# Designing a minibinder against an isochorismatase-like protein

The target is a bacterial isochorismatase-like domain-containing protein.

Target sequence: MMKSCTAFLIIDVQVGSFEERKVLYNRTELLRVIQLLISKARSASAPIFYMKFNGKSGSSLRQGTPGWEIHKSIAPATGDVVLEKNHPDSFHKTSLQQELEMRNINRVVIAGIQSEICIDATCRRAYSLGYDVTLVKNGHSTYNSTVLSASQIIKHHNEIIGQWFASVKNSESIEF

Starting binder sequence: SKAEAAYIARSEKFYADFTLEELEEQLEYLEEEVAAGKYFDPELLREDKLKIEVLKKLIAEKKAAQ

Co-folded model of the target and the binder:
Amino acid sequence: MMKSCTAFLIIDVQVGSFEERKVLYNRTELLRVIQLLISKARSASAPIFYMKFNGKSGSSLRQGTPGWEIHKSIAPATGDVVLEKNHPDSFHKTSLQQELEMRNINRVVIAGIQSEICIDATCRRAYSLGYDVTLVKNGHSTYNSTVLSASQIIKHHNEIIGQWFASVKNSESIEF
Amino acid sequence: SKAEAAYIARSEKFYADFTLEELEEQLEYLEEEVAAGKYFDPELLREDKLKIEVLKKLIAEKKAAQ
Repeated sequence: MMKSCTAFLIIDVQVGSFEERKVLYNRTELLRVIQLLISKARSASAPIFYMKFNGKSGSSLRQGTPGWEIHKSIAPATGDVVLEKNHPDSFHKTSLQQELEMRNINRVVIAGIQSEICIDATCRRAYSLGYDVTLVKNGHSTYNSTVLSASQIIKHHNEIIGQWFASVKNSESIEF
Repeated sequence: SKAEAAYIARSEKFYADFTLEELEEQLEYLEEEVAAGKYFDPELLREDKLKIEVLKKLIAEKKAAQ
């Protein structure tokens, strides 16, 4: 029986994500959780993938600006994979699937920003592509919307994603 | 320091067009984060403290202008 080959996928945790007019819910804990999981992944020799979103002119994530860079508290190390994307779905028009397949990855652990956009889209796509998906319960966040608070959005997406598309696990219980 | 002065200038530019309410929301958020004391990265803590000082200055300026 072959062992599960797992990657850690960190989505859109860029400087500009923390420099929006609205505050990102629970920013310091999010970064701490991701740092913990990076450490766990490295201890298990699990590959780490960073997605960088390419924002348009006027965006806090505009390509080539300081805001576009991966947040330094979770900076990539030599050997980590850094991929750019122009869409919420991390697989859409990127080399992510190819990079995962080359490494015989069949399970992905997902964390990052925003719970209801890139995280949601990527979880669902990974499931449809046949990956075993784990969403880090306390490893994604977002902003208040005009209708829902950030905490409501996070709770809702943990619940919905967990019904079908992923195992939703607290960072402490995640193994690579 | 030169790095701190650059960070302060960048923060002032970022907050320049925020309303008083937006500035106060940012300040409350950062003060709560610092008070919680759960920083894993000392550089992030230092940066947040600088942001707090910038926010307090800008809030005071806007209140004086009312």

Every structure and binding outcome here is a prediction from a modeled interface, not a measurement.

## Helix 2 and the loop that follows

The first candidate puts arginine in place of the binder's Glu22, aspartate in place of Tyr29 and asparagine in place of Phe40. It comes out far behind in the prediction and cannot be reliably placed on the target. In the starting design, Glu22 forms a salt bridge with target Arg21, Tyr29 rests on target Val23, and Phe40 lies against target Arg32 and Gln35. Charge repulsion and lost packing may both contribute. The starting design remains the baseline, the best design so far.

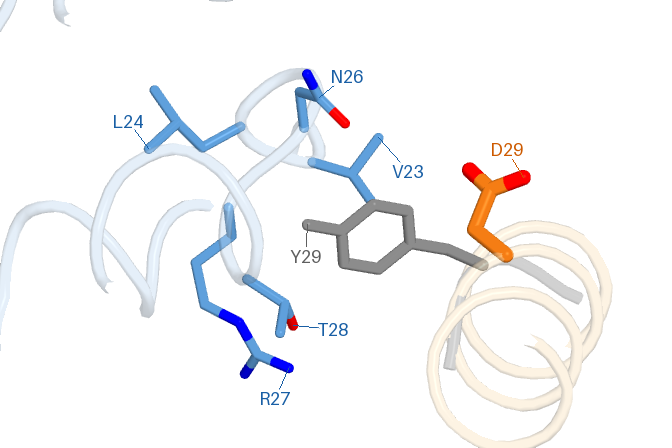
Aspartate (new, orange) in place of Tyr29 (old, gray), overlaid on the baseline pose near target Val23, Leu24 and Arg27 (blue). Each close-up shows one of several predicted models, with close polar atoms joined by dashes; only those that persist from model to model count as bonds in the text.

With proline in place of Phe40 in the loop, the design is expected to be a much stronger binder. Proline keeps the contacts with target Arg32 and Gln35 and adds Thr28, Leu31 and Ser73, while binder Asp41 gains a hydrogen bond to that serine. The compact ring restricts the backbone and may seat the loop more snugly. Pro40 joins the baseline.

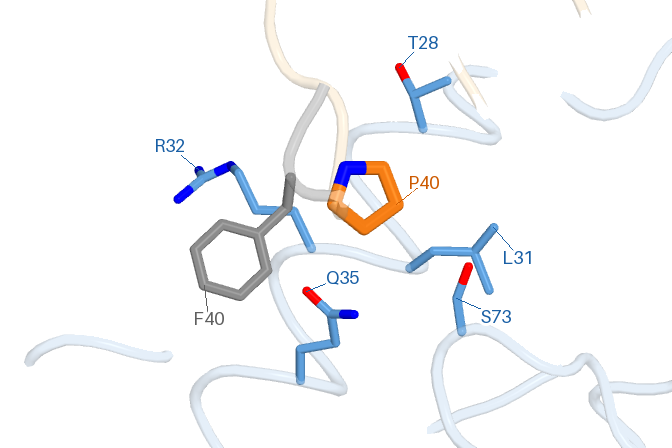
Proline in place of Phe40, with target Thr28, Leu31, Arg32, Gln35 and Ser73.

Phenylalanine in place of Leu44, just past the loop in helix 3, comes out behind in the prediction and is not kept. Leucine only grazes the target, whereas the aromatic ring presses against target Thr28 and Leu31. Binder Pro40 loses its contact with target Gln35, but the contacts alone do not clearly explain the setback.

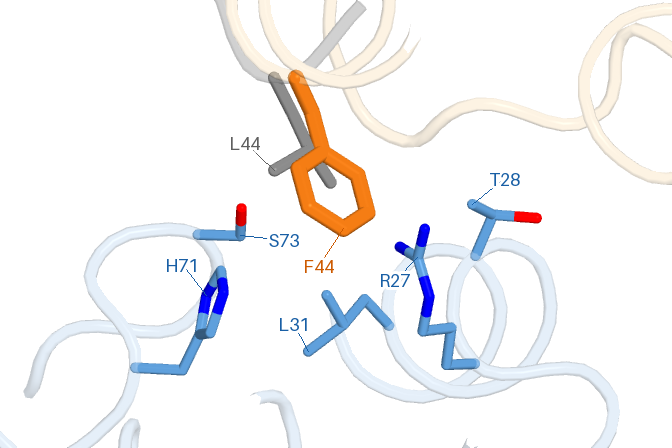
Phenylalanine in place of Leu44, near target Arg27, Thr28 and Leu31.

Alanine in place of Tyr29, in helix 2, comes out ahead in the prediction. It still touches target Val23 but gives up tyrosine's packing and hydrogen bond at target Leu24. Meanwhile, binder Glu33 gains a salt bridge with target Arg27, and binder Lys51 ends up near the same arginine. The smaller side chain may let the helix settle into a better position. Ala29 is carried forward.

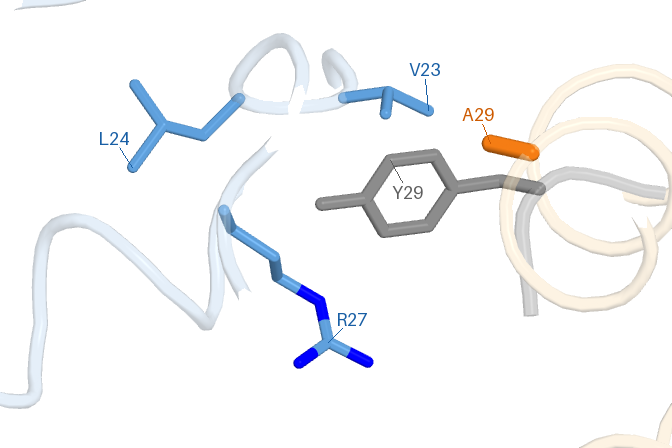
Alanine in place of Tyr29, with target Val23, Leu24 and Arg27.

## Helix 1 and its loop

A candidate with isoleucine in place of Phe18 is expected to be a much weaker binder, and the baseline stands. The original ring lies against target Arg21, but the mutant has no dependable bound structure. A flat aromatic face suits arginine's planar, charged end, and branched isoleucine probably cannot supply the same fit.

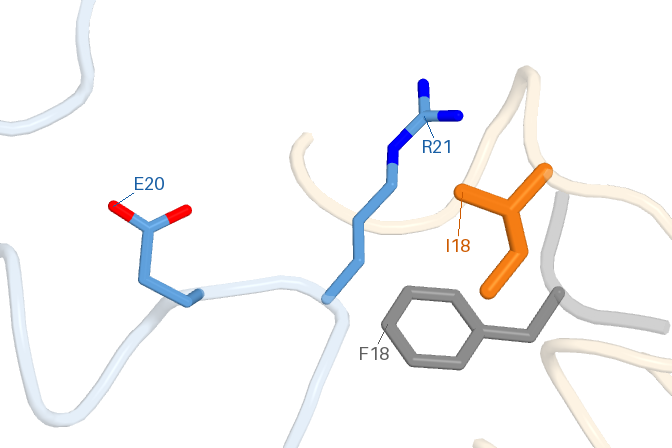
Isoleucine in place of Phe18, beside target Glu20 and Arg21.

Tyrosine in place of Phe14 comes out behind in the prediction, so phenylalanine stays. Tyrosine retains the packing against target Glu19 and adds a hydrogen bond to its backbone. Perhaps that bond does not repay the cost of stripping water from the hydroxyl group.

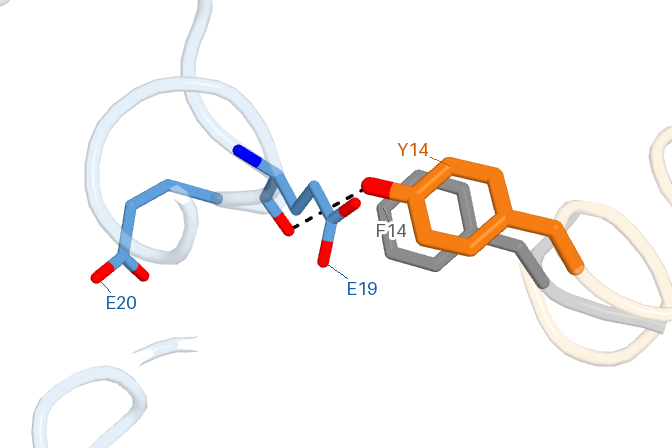
Tyrosine in place of Phe14, beside target Glu19 and Glu20.

## The surface around target Arg27 and Lys72

The next candidate combines tyrosine in place of Phe18 with arginine in place of both Glu43 and Leu44. It falls far behind in the prediction and is dropped. No trustworthy complex emerges, so only the old contacts offer clues. The mutations alter the ring against target Arg21, reverse the charge paired with target Lys72 and put a positive charge near target Arg27. Any of these could contribute.

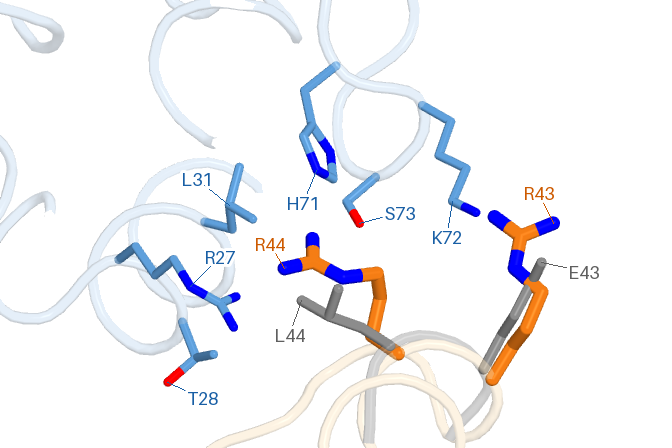
Arginines in place of Glu43 and Leu44, overlaid on the baseline pose near target Arg27, Leu31 and Lys72.

Tyrosine in place of Asp17, tryptophan in place of Glu33 and glutamine in place of Pro40 are together expected to give a much weaker binder. Its position on the target is uncertain. In the baseline, which stays, Asp17 pairs with target Arg21, Glu33 hydrogen-bonds to the backbone of target Arg27 and Thr28, and Pro40 nestles against target Leu31. All these side chains are lost at once, so none can be singled out.

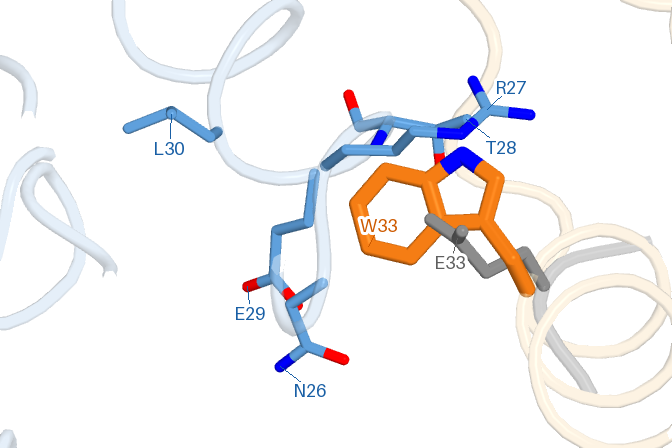
Tryptophan in place of Glu33, overlaid on the baseline pose near target Asn26, Arg27 and Thr28.

Glutamate in place of Asp48 comes out far behind in the prediction, with no convincing binding arrangement. Aspartate forms a salt bridge from helix 3 to target Arg27. Glutamate has the same charge but is one methylene group longer, which suggests that reach and geometry matter here. Asp48 is retained.

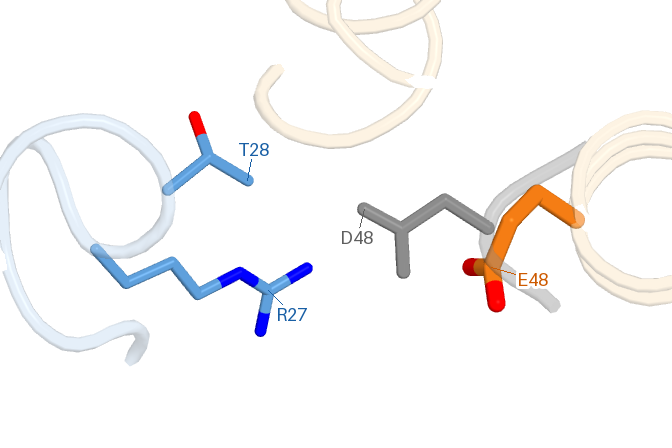
Glutamate in place of Asp48, with target Arg27 and Thr28.

With asparagine in place of Glu33, glutamine in place of Tyr39 and alanine in place of Pro40, a much weaker binder is expected. The original residues all touch target Thr28, and the mutant cannot be positioned with confidence. Disrupting this cluster is a plausible cause, although the individual effects are unknown. The baseline is unchanged.

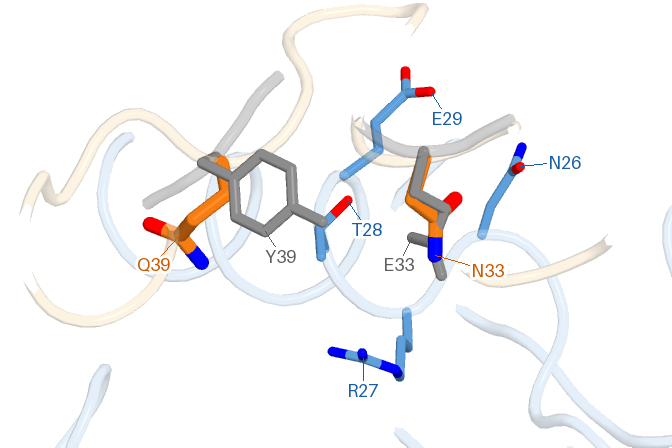
Asparagine in place of Glu33 and glutamine in place of Tyr39, overlaid on the baseline pose near target Arg27 and Thr28.

Another candidate carries glutamine in place of Ala29, aspartate in place of Glu43 and lysine in place of Glu47. It comes out far behind in the prediction and is set aside. Each new residue finds a target partner: Gln29 hydrogen-bonds to the Val23 backbone, Asp43 keeps the bridge to Lys72, and Lys47 pairs with Glu19 instead of Lys72. However, the binder shifts, separating its Phe14 from target Glu19 and its Asp17 from target Arg21. The new contacts apparently do not compensate.

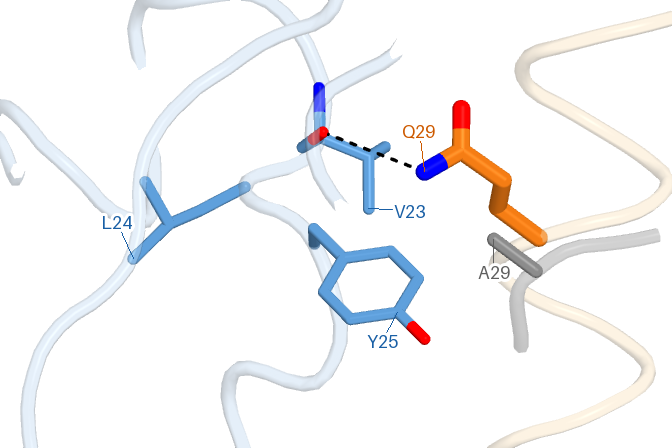
Glutamine in place of Ala29, with target Val23, Leu24 and Tyr25.

Glutamine in place of Lys51 is expected to make a weaker binder, so lysine remains. Lysine sits near the like charge of target Arg27, whereas glutamine makes no lasting target contact. Removing an apparent repulsion might be expected to help, and the contacts do not explain why it does not.

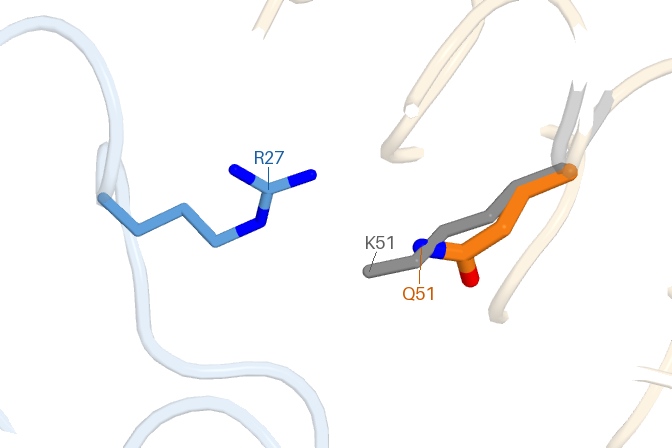
Glutamine in place of Lys51, near target Arg27.

## The binder's helices, at and away from the interface

Isoleucine in place of Leu30, glycine in place of Glu32 and phenylalanine in place of Leu44 together put the binder ahead in the prediction. Its residue 30 still only brushes target Arg27, and residue 32 has no persistent target contact before or after. Phe44 now packs against target Arg27 as well as Thr28 and Leu31. The backbone of binder Lys38 gains hydrogen bonds to target Thr28 and Glu29, while Pro40 loses packing against target Arg32 and Gln35.

Phe44 alone was unfavorable in an earlier baseline, so its effect may depend on Ala29 or the accompanying mutations, or those companions may supply the gain. All three mutations enter the baseline.

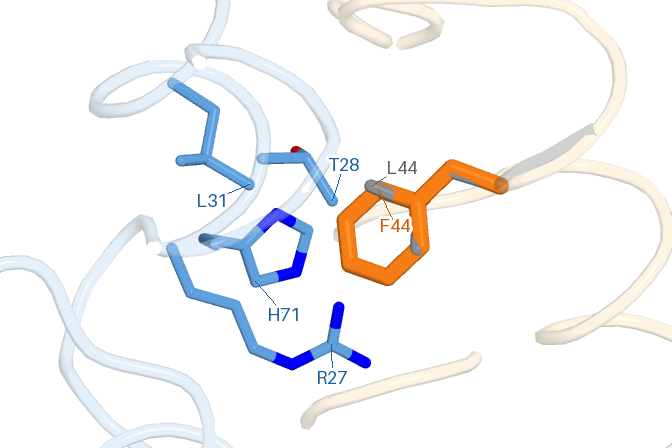
Phenylalanine in place of Leu44, with target Arg27, Thr28, Leu31 and His71.

Aspartate in place of Glu4 comes out about level in the prediction and is not adopted. Neither side chain makes steady contact with the target from this spot in helix 1, which probably explains the lack of effect.

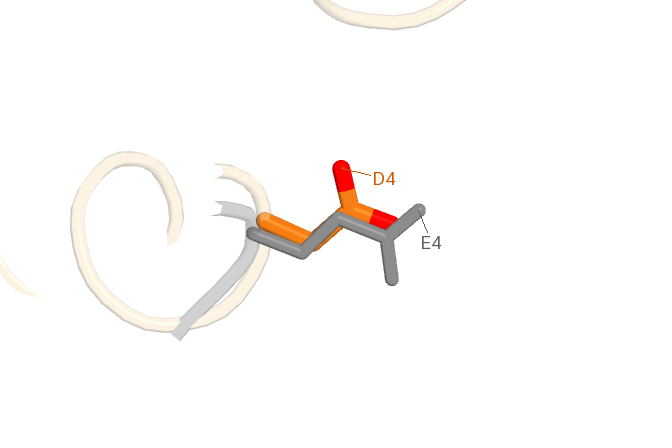
Aspartate in place of Glu4, with no target residue close enough to show.

With leucine in place of Glu33, the candidate is expected to be a weaker binder. Leucine still packs against target Arg27 and Thr28 but cannot reproduce glutamate's hydrogen bonds or salt bridge. This suggests that the site rewards polar chemistry as well as shape, and Glu33 stays.

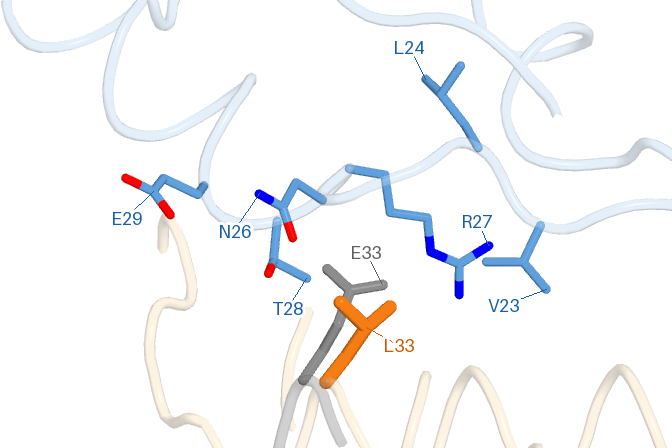
Leucine in place of Glu33, near target Asn26, Arg27 and Thr28.

## The interface as a whole

The best design differs from the start by Ala29, Ile30, Gly32, Pro40 and Phe44. Its interface is modeled with confidence, and it is expected to be a much stronger binder than the starting design.

Final binder sequence: SKAEAAYIARSEKFYADFTLEELEEQLEAIEGEVAAGKYPDPEFLREDKLKIEVLKKLIAEKKAAQ

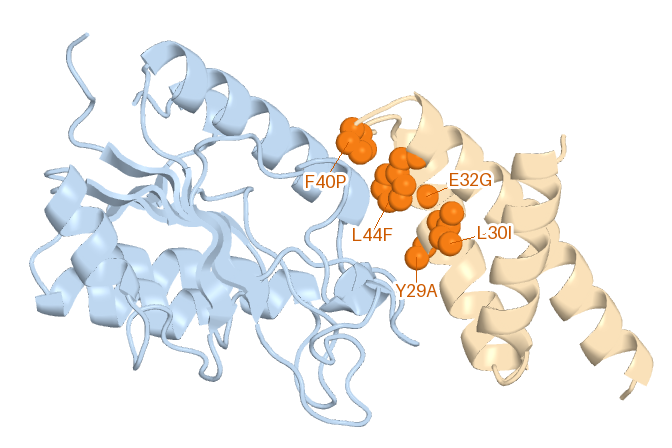
The final complex, with the target pale blue, the binder pale orange and side chains that differ from the start as orange spheres.

The predictions favor a binder built around target Arg27 and Thr28. Binder position 33 calls for glutamate to make hydrogen bonds and a salt bridge, and position 48 for the shorter aspartate. Compact residues suit positions 29 and 40, where alanine and proline each beat an aromatic ring. Phe44 adds packing but is supported only alongside Ala29, Ile30 and Gly32, and lysine is preferred to glutamine at 51.

On the flanks, the predictions favor binder Phe14 against target Glu19 and binder Phe18 against target Arg21. The best design also keeps Glu22 facing target Arg21 and Glu47 facing target Lys72, though neither is tested alone. The predictions argue against lengthening Asp48, replacing Glu33 with leucine, removing the ring of Phe18 or adding a hydroxyl to Phe14, and against combinations that reverse the charges of the interface acids.